Nanobody substitutions against a plant glutathione S-transferase

Target, glutathione S-transferase from Pentapetalae: MDQMYSAQRKVWASRGEEHEAGTKEFIELLKTLEAELGDKPYFGGDRFGYVDIGLIRFYTMFPAYDKFGNLSIESECPKLIAWGNKCLQRESVAESLPESDKVTIFISEFRKISMVDK

Starting nanobody (both chains are numbered sequentially): QVQLQESGGGLVQAGGSLRLSCAASGNSISGDPVGWYRQAPGKEREFVAGIVGDGSTGYADSVKGRFTISRDNAKNTVYLQMNSLKPEDTAVYYCAVLAEYYGRFPALYVYWGQGTQVTVSS

Predicted structure:
């Protein structure tokens, strides 16, 4: 998890060589997470569990990572996308999540302040 | 989880000053990006000012030179000093913080305060 925090921050809060290296590391960590999911419907196995509850908020920020990293997580990690969409079909999950578009706009202002939006 | 409480709003005449406070509890917000936003009746919420972990600040064009954002990490509080207030500054002011965690998991998540009313009379 510490590597994921460092990598994801580089996706939206860095530039140049650090950004390129960070986005590559981020995608590789996502691929490792996708491999952990494997063919299971959820990280908890056949049932939606504690790990899925924790990770679904991370999934909702994938559009922001795509935008700021110039990435296609769907192309790189299609099983994670399928997993996240399956979790969102659960009404209790969908109702509990923040709006990713507003988070993206919020982050954009801080990218300007940090001078990384160039 | 972080809880944010704004204070310092009120009624002030044009040309006056107010200082808003955003006190955080639950977790430290030291090093986190924090922003002030405002929403006037019938309008969308708009960015006012922000401060990031290294102390760099930014402002909407409409408030540059009049408003100053600052942070006191010891009090876990962010401030907005508003000078030379205009009737157009009338709005509910919200603070917001970007967290990179939800529990033990990575997440980009924005916590919002409940807001404080600022009314600038002509």

Every structure and effect described here is computed, and none is measured.

Round 1 tests G58W/F105M. Binder Gly58 in CDR2 grazes target Ile113, while Phe105 in CDR3 rests against target Met1, Tyr50, Gly54 and Leu55. Predicted affinity falls sharply, and the starting design remains the incumbent. No reliable complex emerges, so crowding by tryptophan and loss of the aromatic ring are both only possible causes.

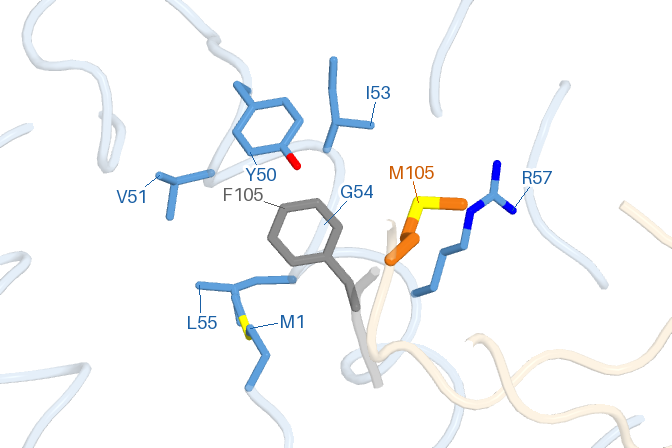
F105M near target Met1, Tyr50, Gly54 and Leu55, with the old side chain gray, the new one orange and target residues blue. These views use one predicted model apiece and draw its polar contacts as dashes; only those that persist from model to model count as bonds in the text.

Round 2 makes T57N/V110T. Binder Thr57 in CDR2 brushes target Ile113, and Val110 in CDR3 contacts target Val103 and Phe106. The pair ranks far worse, with no dependable pose. Threonine resembles valine in shape, but its hydroxyl may suit these nonpolar neighbors poorly.

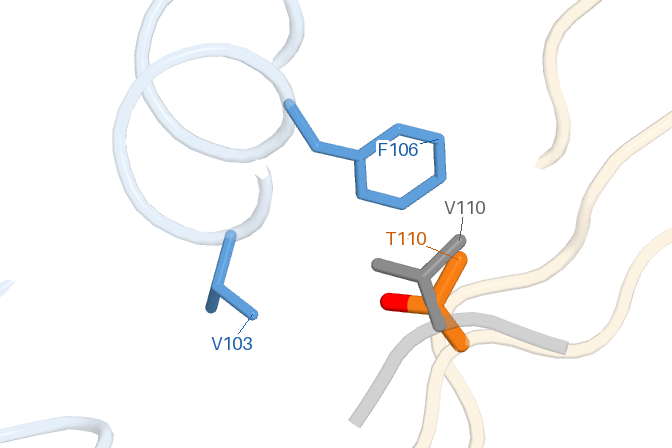
V110T beside target Val103 and Phe106.

Round 3 tries G50L/S56Y in CDR2. Binder Gly50 lightly touches target Phe110 and Ile113, and Ser56 just reaches the same isoleucine. The change is predicted to weaken binding greatly. Both replacements add bulk, but without a trustworthy structure neither can be singled out.

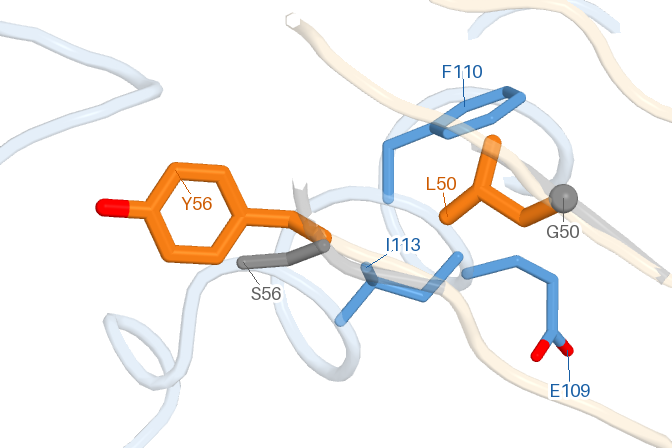
G50L/S56Y overlaid on the incumbent's pose, with target Glu109, Phe110 and Ile113.

Round 4 brings L98P/Y101H to CDR3. Binder Leu98 lies against target Trp12, Phe106 and Ile107, and Tyr101 against target Tyr5. The result is computed to be strongly unfavorable, and its placement is uncertain. Proline may distort the loop while removing much of leucine's hydrophobic reach.

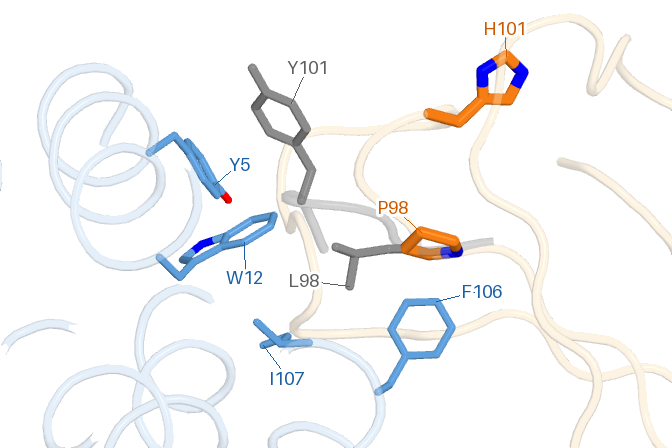
L98P/Y101H with target Tyr5, Trp12, Phe106 and Ile107.

Round 5 combines A96L/R104W in CDR3. Binder Ala96 contacts target Phe106, and the backbone of Arg104 hydrogen-bonds to target Tyr5. Predicted affinity is essentially unchanged, so the incumbent stays. Leu96 reaches target Phe110 as well as Phe106, while Trp104 gives up the hydrogen bond and leans on target Tyr50 and Val51. Neighboring loop residues also trade partners, and the gains and losses may simply cancel.

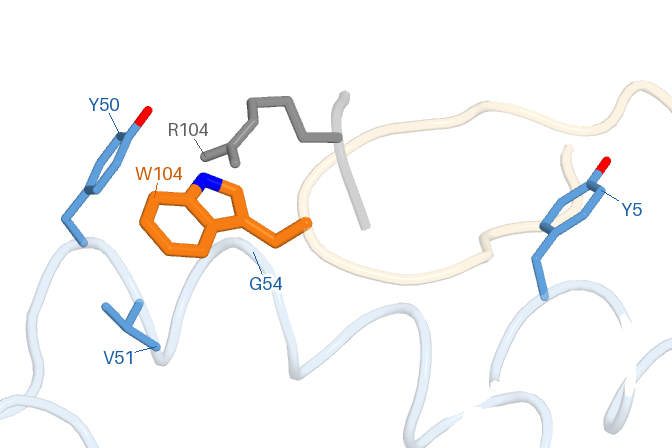
R104W with target Tyr5, Tyr50, Val51 and Gly54.

Round 6 tests G50Y/I51V at two CDR2 residues that each skim target Phe110 and Ile113. This is predicted to impair binding severely, and no convincing pose is found. Tyrosine may be too large for the space, although the shortening of binder residue 51 could also matter.

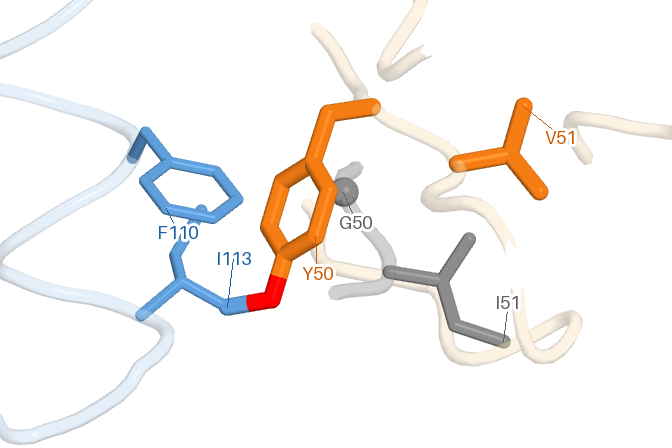
G50Y/I51V beside target Phe110 and Ile113.

Round 7 pairs T57E/Y101V, replacing the binder's light contact with target Ile113 and its aromatic contact with target Tyr5. The variant ranks worse. Its docking is too uncertain to show whether the added charge or the missing ring is responsible.

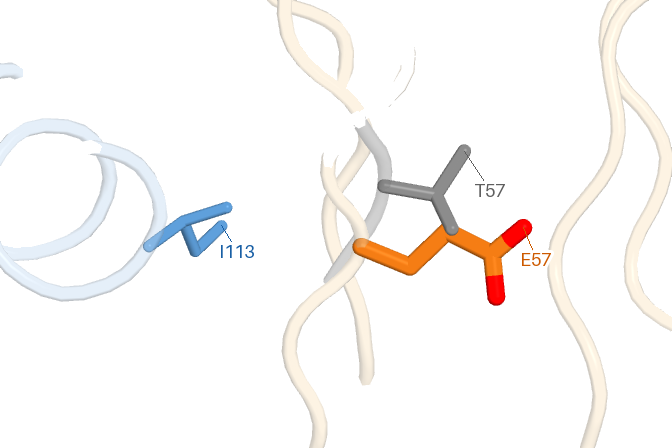
T57E near target Ile113.

Round 8 makes G50S/S56D, where binder Gly50 grazes target Phe110 and Ile113 and Ser56 grazes Ile113. Predicted affinity falls steeply, with no reliable complex to inspect. One possibility is that serine at 50 brings a polar group to a hydrophobic surface without covering much of it.

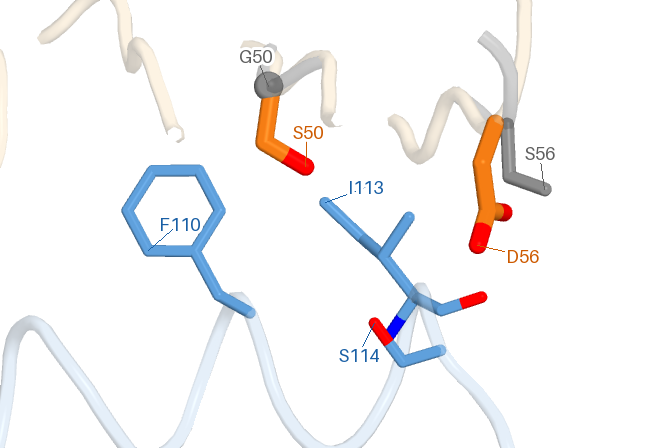
G50S/S56D overlaid on the incumbent's pose, with target Phe110, Ile113 and Ser114.

Round 9 tries G58I/Y109W. Binder Gly58 sits at the edge of target Ile113, and Tyr109 in CDR3 lies against target Arg57 and Pro98. The combination is computed to be highly unfavorable and yields no settled pose. Both replacements of Gly58 have now accompanied large losses, hinting that it needs to stay small, though neither was tested alone.

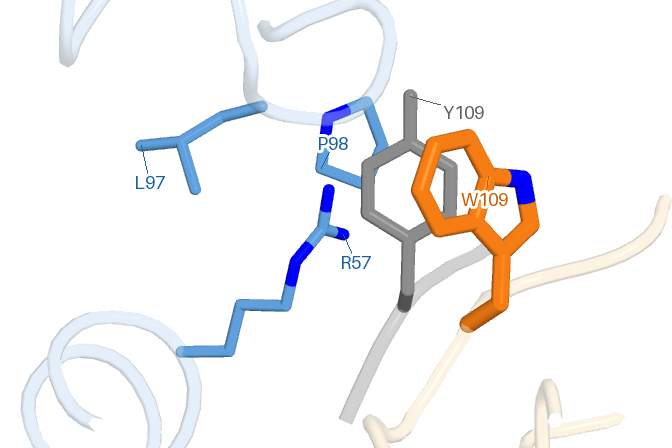
Y109W with target Arg57, Leu97 and Pro98.

Round 10 introduces P33F/V52Y. Binder Pro33 in CDR1 contacts target Phe110, and Val52 in CDR2 contacts both that ring and target Ile113. The design ranks far below the incumbent. No dependable structure results, but two new rings may overfill a spot that compact side chains already cover.

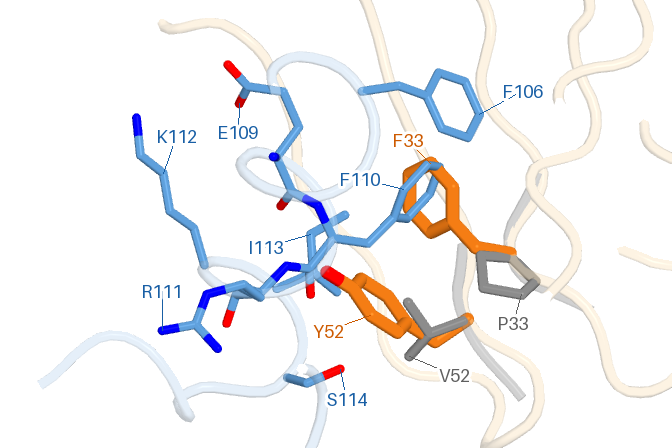
P33F/V52Y overlaid on the incumbent's pose, with target Phe106, Glu109, Phe110 and Ile113.

Round 11 tests G50L/V110W. Binder Gly50 has only glancing contact with target Phe110 and Ile113, while Val110 meets target Val103 and Phe106. The pair is predicted to strengthen binding and becomes the incumbent. Leu50 now lies across target Phe106, Glu109, Phe110 and Ile113. Trp110 keeps valine's partners and adds target Met61, Pro98 and Ile107.

The pose shifts too: binder Pro33 gains target Phe106 and Leu108 gains target Phe58, while Tyr101, Tyr102 and Phe105 each lose a contact. Fuller coverage of the target's hydrophobic helical surface probably explains the gain. Because G50L also appeared in round 3, that loss may have come from Tyr56, or leucine may need Trp110 and the shifted pose.

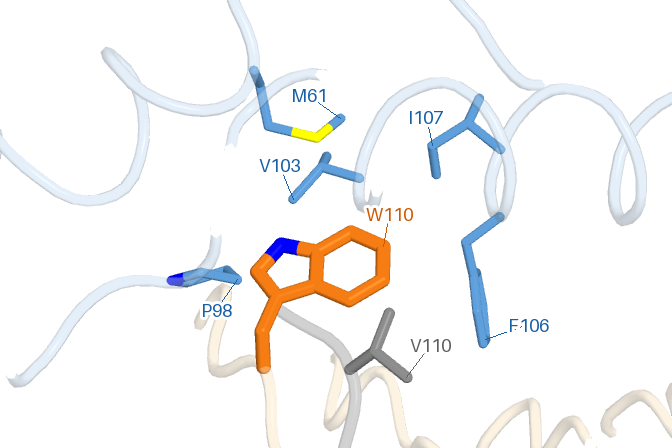
V110W among target Met61, Pro98, Val103, Phe106 and Ile107.

Round 12 makes A107Q/Y109F in CDR3. Binder Ala107 brushes target Tyr5, and Tyr109 rests on target Arg57. The variant ranks about level and is not kept. Gln107 remains peripheral and Phe109 still meets the arginine, suggesting that the tyrosine hydroxyl contributes little.

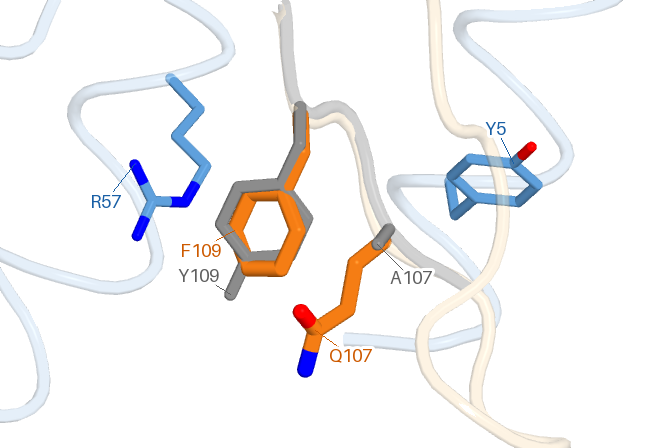
A107Q/Y109F with target Tyr5 and Arg57.

Round 13 combines S56D/A107V, at binder residues that only skim target Ile113 and Tyr5, respectively. Predicted affinity rises, and both substitutions carry forward. Asp56 sits more closely against Ile113, while Val107 still hardly reaches Tyr5. Binder Glu100 settles against target Arg9 and Trp12 but loses a hydrogen bond to Tyr5. These small changes do not clearly explain the gain. Aspartate is evidently acceptable here, which points to Ser50 or the different background for the loss in round 8.

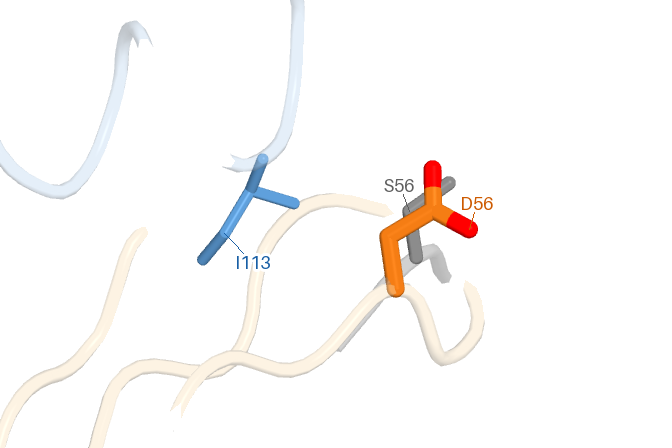
S56D beside target Ile113.

Round 14 tries L98I/V107L. Binder Leu98 contacts target Trp12 and Phe106, and Val107 grazes target Tyr5. Conservative as they are, the substitutions are predicted to weaken binding drastically, leaving no credible pose. Together with round 4, this suggests that position 98 depends on leucine's particular shape, although Leu107 may share the blame.

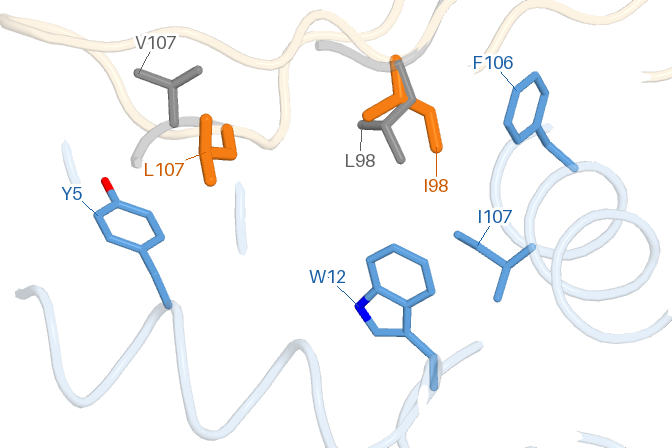
L98I/V107L with target Tyr5, Trp12, Phe106 and Ile107.

Round 15 tests L50W/D56L. Binder Leu50 spans target Phe106, Glu109, Phe110 and Ile113, and Asp56 adjoins that isoleucine. The outcome is computed to be very unfavorable, and the complex cannot be placed reliably. As with tyrosine earlier, an aromatic side chain at 50 may exceed the available room, but the effect of Leu56 cannot be separated.

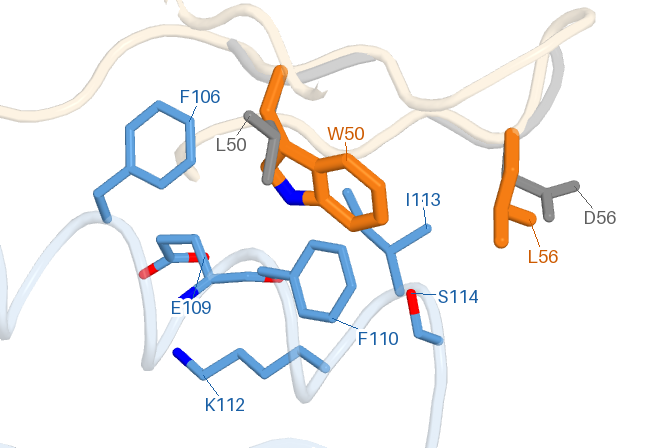
L50W/D56L overlaid on the incumbent's pose, with target Phe106, Glu109, Phe110 and Ile113.

Round 16 makes D56E/Y109W, where binder Asp56 meets target Ile113 and Tyr109 meets target Arg57. Predicted affinity holds steady, and the incumbent is retained. Both new side chains touch their partners only lightly, so those close contacts seem dispensable. The tolerance of Trp109 here also makes Ile58 the likelier problem in round 9, though the pose has since shifted.

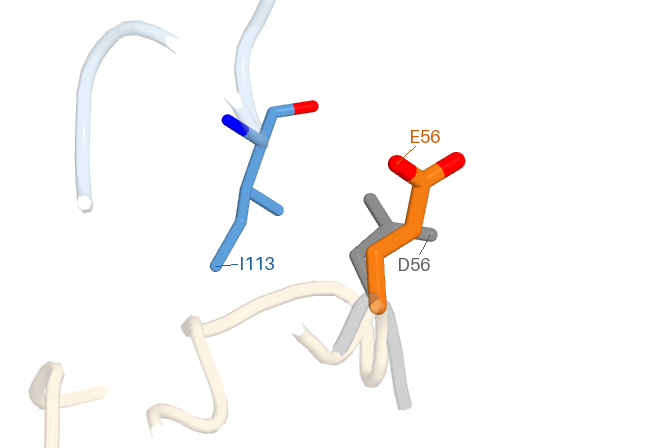
D56E beside target Ile113.

Round 17 pairs P33T/Y109E. Binder Pro33 lies against target Phe106 and Phe110, and Tyr109 against target Arg57. The change is predicted to improve binding, and the variant becomes the incumbent. Thr33 keeps both phenylalanine contacts, Glu109 forms a salt bridge with Arg57, and binder Asp56 loosens from target Ile113. The charge pairing is a plausible source of the gain, since it offers something the aromatic residues could not, but threonine may also contribute.

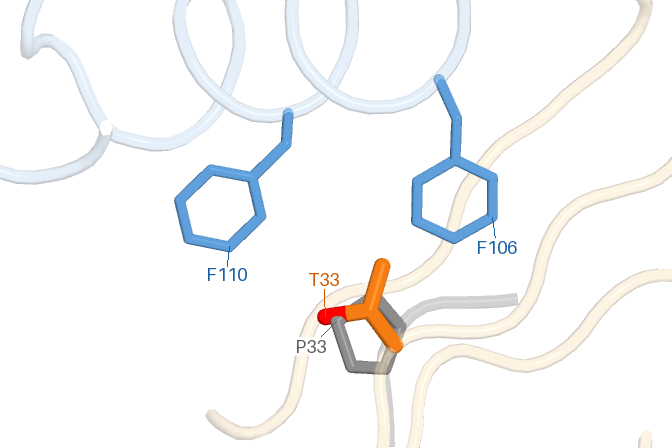
P33T beside target Phe106 and Phe110.

The round 17 design is the best overall. It carries P33T/G50L/S56D/A107V/Y109E/V110W, ranks far better than the start and has a confidently predicted interface.

Final nanobody: QVQLQESGGGLVQAGGSLRLSCAASGNSISGDTVGWYRQAPGKEREFVALIVGDGDTGYADSVKGRFTISRDNAKNTVYLQMNSLKPEDTAVYYCAVLAEYYGRFPVLEWYWGQGTQVTVSS

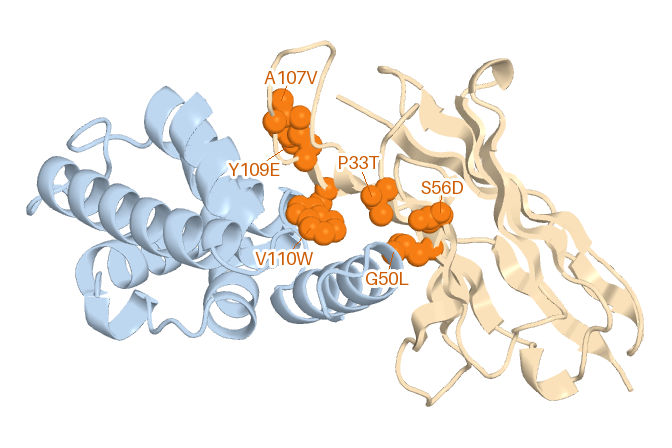
The final complex, with the target pale blue, the binder pale orange and side chains that differ from the start as orange spheres.

The predictions favor a binder that covers the target's hydrophobic helical face from Val103 to Ile113, centered on Phe106 and Phe110. On the binder, that means leucine at 50, tryptophan at 110 and compact residues such as Thr33 and Val52, supported by Ala96 and framework Tyr37 and Phe47. Binder Leu98 bridges target Trp12 and Phe106, and Leu108 covers target Tyr5, Arg57, Phe58 and Met61. Around this core, the models favor acidic partners for the target's arginines, with binder Glu100 facing Arg9 and Glu109 facing Arg57. Binder positions 56 and 107 are peripheral, and aspartate and valine serve well there together.

The predictions argue against aromatic residues at binder positions 33, 50 and 52, serine at 50, bulk at 58, replacement of Leu98 and a small polar residue at 110. Each of these cautions comes from paired substitutions with uncertain poses, so none is established for one position alone.